The target is a phage tail fiber protein from Nocardiaceae.

Target sequence: MAIATTGLKNTMCDAYKGAGTWLSLHTSSPGSTGANEATGGSPAYARKQTTWGTSSGGAVTGTSVTFDVAAGTYTHWGLWTASSGGTYLDGGALSASQSPGAQSQIVAPITYTQT

Starting nanobody, numbered sequentially along the chain: QVQLVESGGGPVEAGGSLRLSCAASGRTSDIFLMAWFRQAPGKEREFLSVLMWRAGVTSIADSVKGRFTMSRDPAKITVYLQMNGLKPEDTAVYYCAAELFTDDGIRVFSEEYLDWGQGTQVTVSS

Predicted structure:
């Protein structure tokens, strides 16, 4: 049985957005542990906090965040409970890999959709 | 895969309470979420609640909000469903389910992707 109604899908989104607000970037798949998180740079890479909006239409969107990154290839995002350390909650591929040749900024939106 | 074993069901009088347990074993380090469903005779399975395993955050379906709560014991790899104010219409087989984390970034909450327990019968008499 799949969740059929928008109200039930929004219930799933509410649980997801309550879990954490800290976004990360990764140079390859984070796996199940949050591996391959970005490092380095000047300004230094750090996780950025999103603010989740209202769950609606079976989805919830967080505010876009802007990461400072060193030159390199960034392929994945992660979600965490804290700005450092904490618990790795979820992750996935970016819509397109980003490969800046020098220190740069990457803007990342986040949306969770319950299907 | 994880193996899920529900317990704590049984007969109970209307207005009473029960706490269901669901213990997980197997690939428990990969659990992404756990959930409770129920199925009354002749009806489709009904979603009741979800717990995001790593953060411990829960959400409850509106139909049972205020009466049912979900929680966990991470040391025992176990989730609970506390059911208060039980009514005859709560009579059903209650199922625990789990979705495992994958590193492909795809999350689809559906019967095909969940590991299911065997179910535990709850019977509420008037």
């Amino acid at each position: 049985m799949a969740i059929a109604t928008t109200g039930l899908k929004n219930t799933m989104c509410d649980a997801y957005k309550g879990a954490g607000t800290w976004l990360s970037l990764h140079t390859s798949s984070p796996g199940s542990t949050g591996a391959n998180e970005a490092t380095g740079g000047s300004p230094a890479y750090a996780r950025k906090q999103t603010t989740w909006g209202t769950s609606s239409g079976g989805a919830v969107t967080g505010t876009s965040v802007t990461f400072d990154v060193a030159a390199g290839t960034y392929t994945h995002w992660g979600l965490w409970t804290a700005s450092s350390g904490g618990t790795y909650l979820d992750g996935g591929a970016l819509s397109a890999s980003q490969s800046p040749g020098a220190q740069s900024q990457i803007v990342a939106p986040i949306t969770y959709t319950q299907t | 895969q994880v193996q899920l074993v529900e317990s704590g069901g049984g007969p109970v009088e209307a207005g009473g309470s029960l706490r269901l347990s669901c213990a997980a074993s197997g690939r428990t380090s990969d659990i992404f979420l756990m959930a409770w469903f129920r199925q009354a005779p002749g009806k489709e399975r009904e979603f009741l609640s979800v717990l995001m395993w790593r953060a411990g955050v829960t959400s409850i379906a509106d139909s049972v909000k205020g009466r049912f709560t979900m929680s966990r014991d991470p040391a025992k790899i176990t989730v609970y469903l506390q059911m208060n104010g039980l009514k005859p219409e709560d009579t059903a087989v209650y199922y625990c389910a789990a979705e495992l984390f994958t590193d492909d970034g795809i999350r689809v909450f559906s019967e095909e992707y969940l590991d299911w327990g065997q179910g535990t019968q709850v019977t509420v008499s008037s």

Nothing here rests on measurement; every structure and outcome is a prediction.

What happens to binding when the nanobody's CDR3 takes two swaps, glycine 105 to histidine and phenylalanine 109 to methionine? Gly105 grazes target Gly91 and Gly92, while Phe109 rests against target Ile3, Met12 and Gln114. Predicted binding is reduced, so the starting design remains the parent, the best design so far. The mutant has no reliable modelled pose to explain the loss.

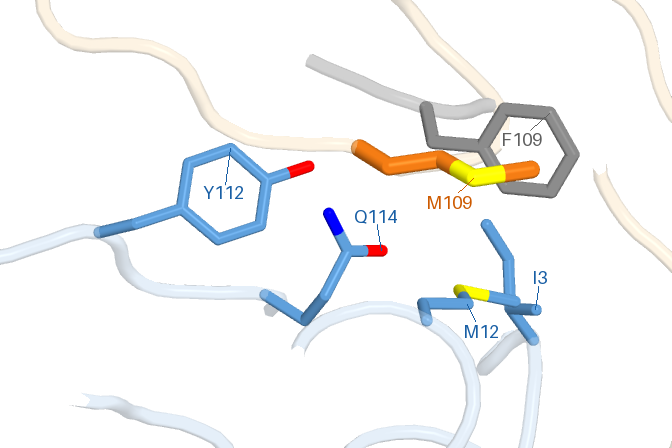
Phenylalanine 109 to methionine, with the old side chain gray, the new one orange, and target Ile3, Met12, Tyr112 and Gln114 blue. The close-ups each come from a single predicted structure, whose polar contacts are dashed; a bond that most other predictions lack is treated as absent in the text.

If phenylalanine 101 to tyrosine and arginine 107 to lysine were the only differences from the parent, would binding stay the same? In CDR3, Phe101 lies against target Ser32, Tyr88 and Asp90, and Arg107 forms a salt bridge with that aspartate. No, it is predicted to decrease. Both swaps are conservative, yet the mutant cannot be placed with confidence, and either could be responsible.

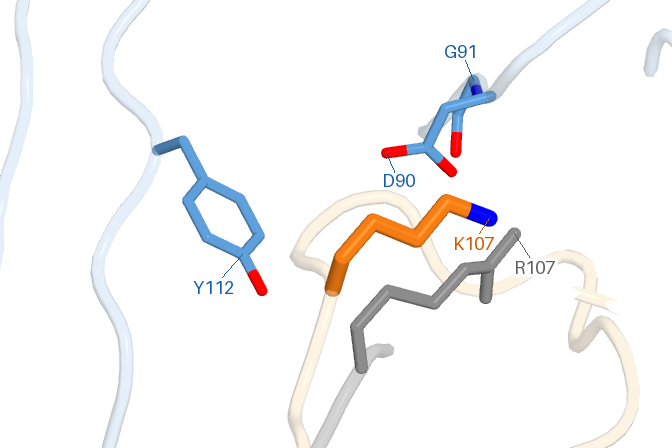
Arginine 107 to lysine, laid onto the parent's pose beside target Asp90, Gly91 and Tyr112.

In what direction, if any, do arginine 54 to glycine and aspartate 103 to phenylalanine move binding? Arg54 in CDR2 hydrogen-bonds to the backbone of target Ser32 and Tyr88 and touches Leu89; Asp103 in CDR3 meets target Gly31. The prediction moves downward. No dependable pose emerges, though glycine cannot supply arginine's side-chain hydrogen bonds, which may contribute.

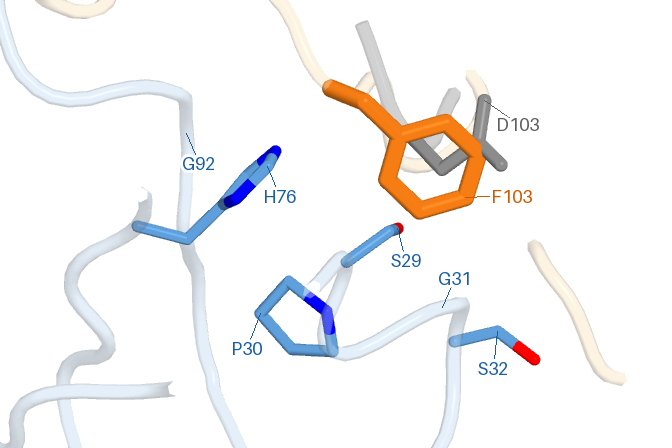
Aspartate 103 to phenylalanine, near target Ser29, Pro30, Gly31 and Ser32.

How do arginine 54 to tyrosine and alanine 55 to aspartate affect binding strength? In CDR2, Arg54 reaches the target backbone at Ser32 and Tyr88, and Ala55 touches target Ala19. Computed strength decreases. The pose is uncertain, but losing arginine's reach or putting a charge beside a nonpolar methyl group could each be costly.

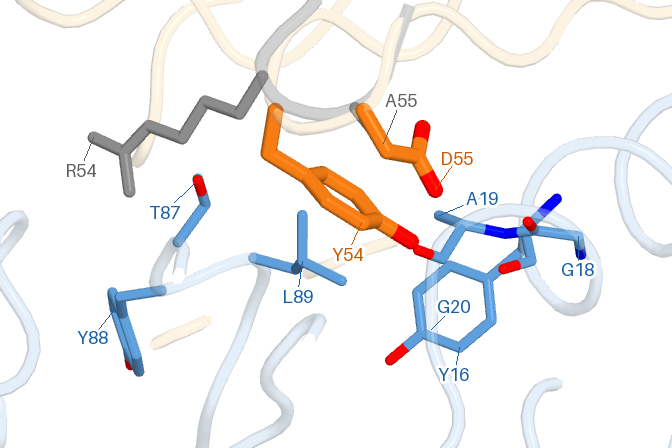
Arginine 54 to tyrosine and alanine 55 to aspartate, laid onto the parent's pose near target Ala19, Tyr88 and Leu89.

What follows from changing arginine 54 to tryptophan and aspartate 103 to tyrosine? The parent uses these residues to engage the target around Gly31, Ser32 and Tyr88. Reduced binding is predicted. Without a trustworthy pose, it is only an inference that these polar backbone sites suit the original side chains better than large rings.

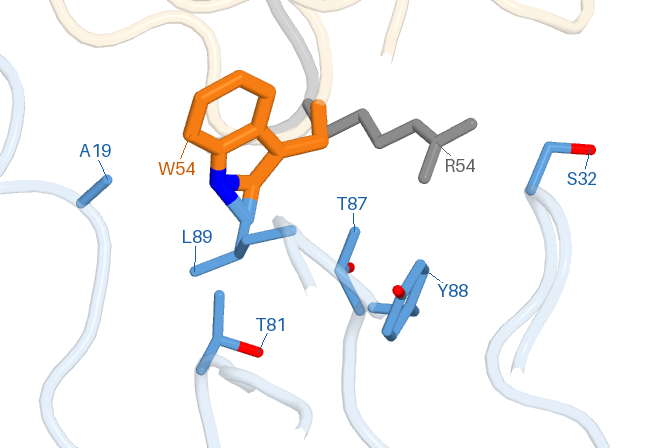
Arginine 54 to tryptophan, with target Ser32, Thr87, Tyr88 and Leu89.

Would binding be unchanged with threonine 58 to serine and phenylalanine 109 to leucine? Thr58 in CDR2 only brushes target Ala15, whereas binder Phe109 contacts target Ile3, Met12 and Gln114. No, it is expected to increase, and this mutant becomes the parent. Ser58 stays marginal, Leu109 keeps target Met12 and Gln114, and binder Met52 gains target Ala19. Leucine may fit this largely nonpolar patch better, although neither swap is tested alone.

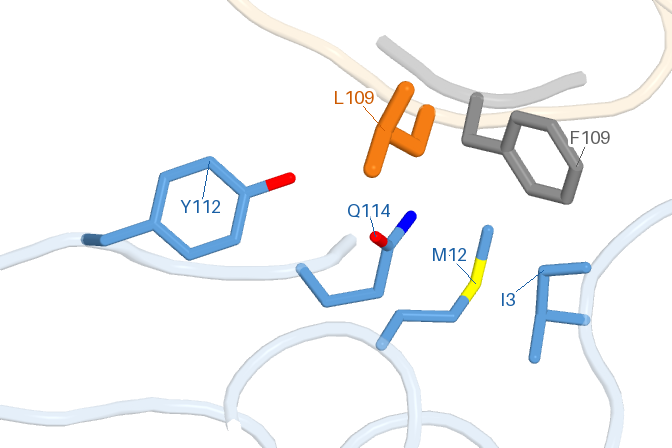
Phenylalanine 109 to leucine, among target Ile3, Met12, Tyr112 and Gln114.

Which way does binding go with valine 50 to proline and arginine 107 to asparagine? Val50 in CDR2 touches target Met12; binder Arg107 pairs with target Asp90 and leans on Tyr112. Predicted binding goes sharply upward, and both swaps are carried forward. Pro50 reaches target Ala15 as well as Met12, and Asn107 hydrogen-bonds to target Asp90 through both backbone and side chain. Binder Leu33, Phe37 and Phe47 gain target Met12, Ala2 and Ile3, respectively, though Leu109 loses its packing against target Gln114. Together the swaps may let the nanobody sit closer.

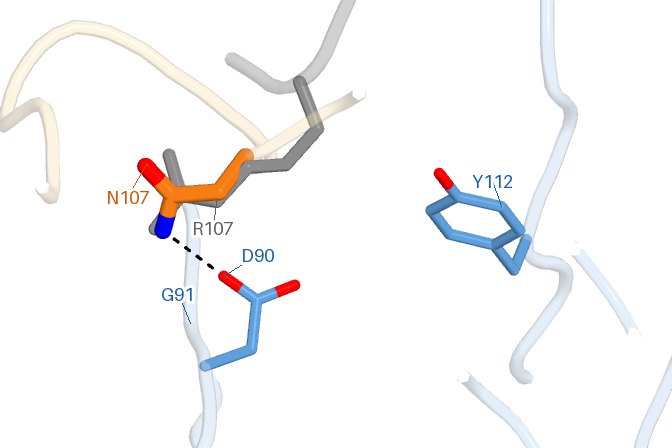
Arginine 107 to asparagine, beside target Asp90, Gly91 and Tyr112.

What is the impact of serine 58 to tyrosine and glutamate 111 to valine? Binder Ser58 skims target Ala15, while Glu111 in CDR3 lies against target Met1 and Ala2, hydrogen-bonding to the latter's backbone. Modelled binding strength falls greatly, and the parent stays. Tyr58 remains peripheral. Val111 touches target Met1, Ala2 and Ile3 but lacks the hydrogen bond, a plausible part of the cost.

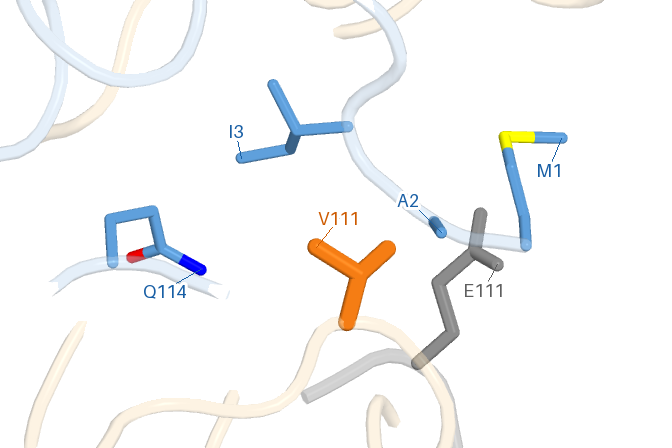
Glutamate 111 to valine, with target Met1, Ala2, Ile3 and Gln114.

What do valine 57 to asparagine and serine 59 to threonine mean for binding? Both CDR2 positions face a target helix: Val57 touches its Gly18 and Ala19, and Ser59 its Thr11, Asp14 and Ala15, with a hydrogen bond to the Thr11 backbone. Predicted binding is enhanced, making this mutant the parent. Asn57 adds a hydrogen bond to the backbone of target Ala15, and Thr59 preserves the one to Thr11. The added bond may explain the gain, but the swaps are not separated.

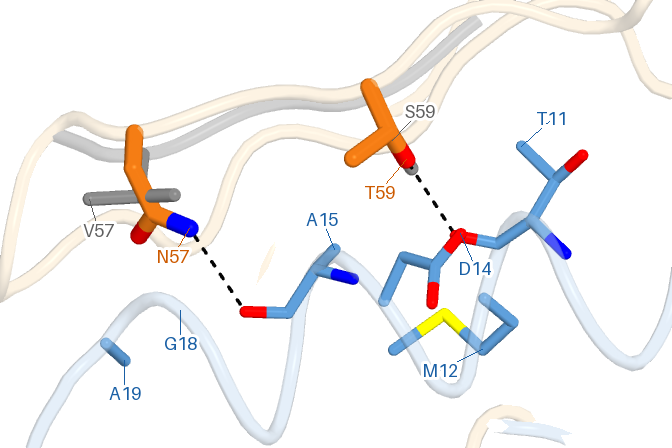
Valine 57 to asparagine and serine 59 to threonine, along target Thr11, Asp14, Ala15 and Ala19.

Would binding hold steady after the reversions asparagine 57 to valine and asparagine 107 to arginine? These binder asparagines hydrogen-bond to target Ala15 and Asp90, respectively. No, it is predicted to drop steeply, so both asparagines stay. Val57 makes only packing contacts, Arg107 regains its salt bridge, and binder Phe47 and Pro50 lose target Met12 and Ala15, respectively. Compact hydrogen-bonding residues seem to suit this pair of sites better, even at the price of a charge pair.

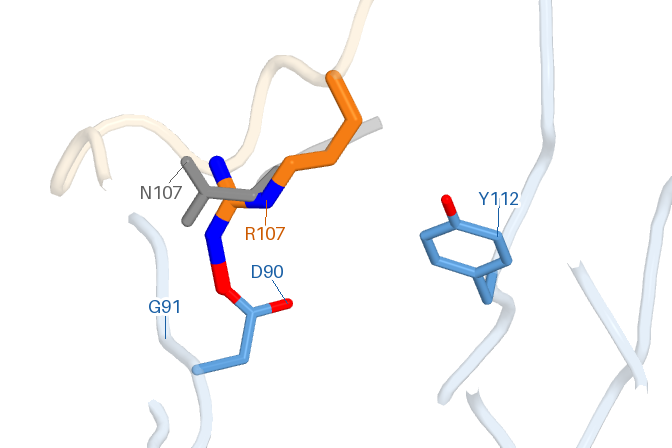
Asparagine 107 to arginine, with the parent laid onto the mutant's pose near target Asp90, Gly91 and Tyr112.

Where do aspartate 103 to tyrosine and leucine 109 to isoleucine take binding? Binder Asp103 touches target Gly31 and makes a backbone hydrogen bond to Ser29. Binder Leu109 now nestles against target Ile3 and Met12, its backbone bonding to Tyr112 and Gln114. Computed binding goes far downward, and neither swap is kept. No convincing pose shows why, though tyrosine's bulk or isoleucine's branching near the backbone could disturb CDR3.

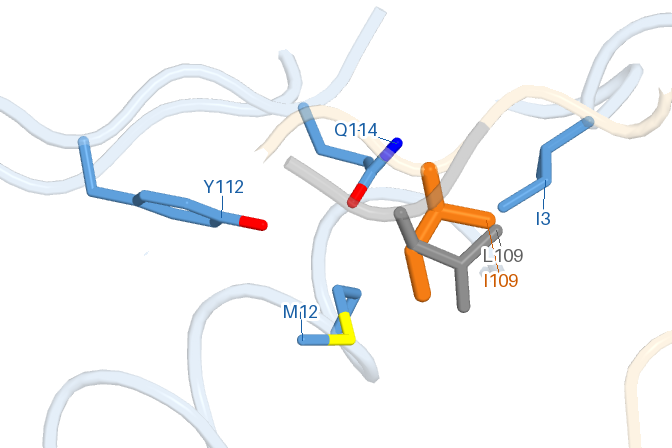
Leucine 109 to isoleucine, among target Ile3, Met12, Tyr112 and Gln114.

How does binding strength respond to phenylalanine 32 to leucine and phenylalanine 101 to leucine? Phe32 in CDR1 meets target Tyr16, and binder Phe101 covers target Ser32, Tyr88 and Asp90. Predicted strength decreases greatly, leaving the parent in place. Leu32 shifts to target Asp90, while Leu101 keeps Ser32 and Asp90. Neither retains its tyrosine partner, suggesting that aromatic packing matters at one or both sites.

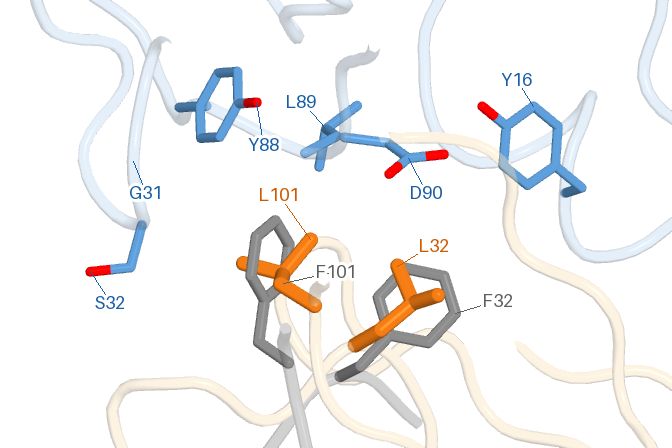
Phenylalanine 32 to leucine and phenylalanine 101 to leucine, near target Tyr16, Ser32, Tyr88 and Asp90.

What is the consequence of threonine 59 to asparagine and glutamate 111 to proline? Binder Thr59 bonds to target Thr11 and touches Asp14 and Ala15; binder Glu111 bonds to the backbone of target Ala2. Expected binding is reduced, and the mutant is set aside. Asn59 keeps its hydrogen bond but leaves Asp14 and Ala15, while Pro111 stays in contact without one. Binder Ile106 also loses target Trp77 and Gly91, so the disturbance may spread along CDR3.

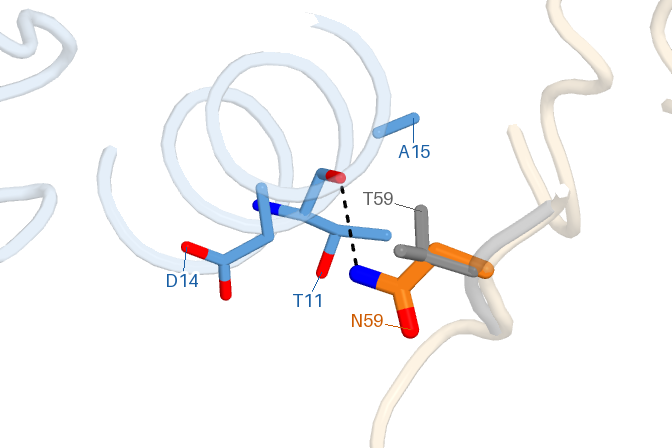
Threonine 59 to asparagine, beside target Thr11, Asp14 and Ala15.

If only phenylalanine 32 to valine and glutamate 111 to tyrosine distinguished a mutant from the parent, would binding be the same? Binder Phe32 contacts target Tyr16, and Glu111 holds target Met1 and Ala2. No, a large decrease is predicted, and the parent stands. Neither new residue keeps a steady contact. Valine may be too short, and tyrosine a poor substitute for glutamate's carboxylate.

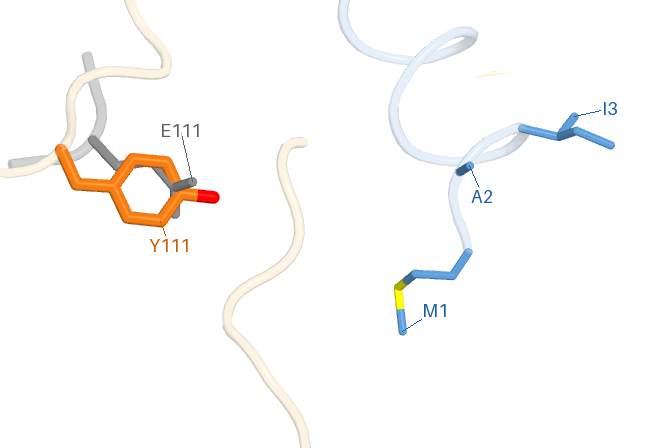
Glutamate 111 to tyrosine, with target Met1, Ala2 and Ile3.

In which direction do methionine 52 to glutamate and asparagine 107 to histidine shift binding? Met52 in CDR2 lies across target Ala15, Tyr16 and Ala19, while binder Asn107 bonds to target Asp90. The prediction shifts far downward, and both swaps are dropped. The pose is unresolved, but a charge on that nonpolar patch or a ring at asparagine's site could be to blame.

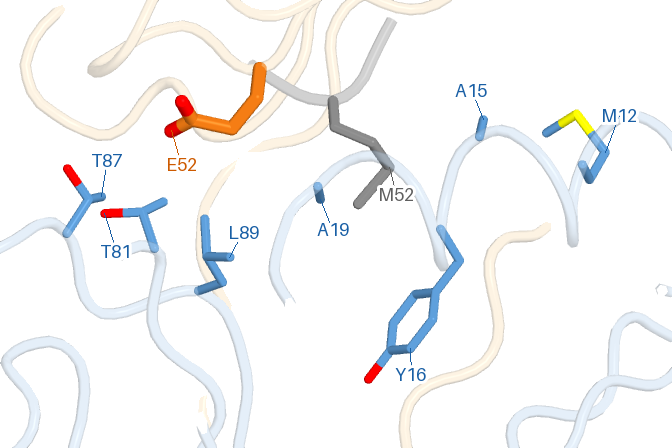
Methionine 52 to glutamate, near target Met12, Ala15, Tyr16 and Ala19.

The best design overall, predicted to bind far better than the start, carries Pro50, Asn57, Ser58, Thr59, Asn107 and Leu109.

Its sequence: QVQLVESGGGPVEAGGSLRLSCAASGRTSDIFLMAWFRQAPGKEREFLSPLMWRAGNSTIADSVKGRFTMSRDPAKITVYLQMNGLKPEDTAVYYCAAELFTDDGINVLSEEYLDWGQGTQVTVSS

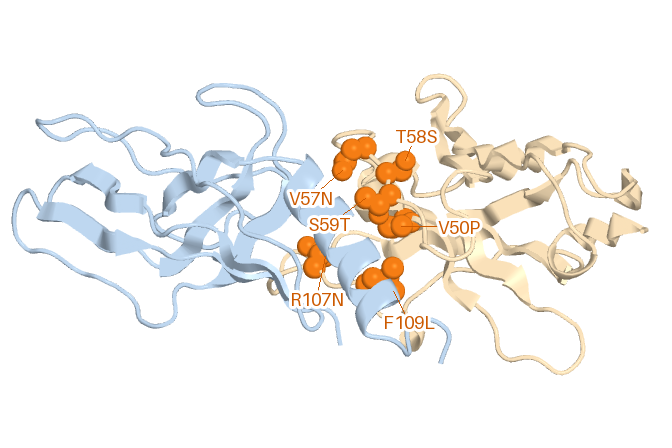
The final complex, with the target pale blue, the binder pale orange and side chains that differ from the start as orange spheres.

Against this target, the predictions favor nonpolar cover for Ile3 and the helical residues Met12, Ala15, Tyr16 and Ala19, supplied by binder Phe47, Pro50, Met52, Ala55 and Leu109. They also favor phenylalanine at binder positions 32 and 101, facing target Tyr16 and Tyr88.

Around this packing, they favor hydrogen bonds to the target's backbone from binder Arg54, Asn57, Thr59 and Glu111, and a compact Asn107 at target Asp90. CDR3 adds bonds through its own backbone at positions 103, 106, 107 and 109, whereas position 58 makes little contact.

The predictions argue against acidic residues at binder positions 52 and 55, aromatic rings at 103, smaller aliphatic residues at 32 and 101, and replacing Arg54 or Glu111. Even methionine and isoleucine at 109 appear only in mutants predicted to bind worse. Because all swaps come in pairs, each single-position preference remains an inference.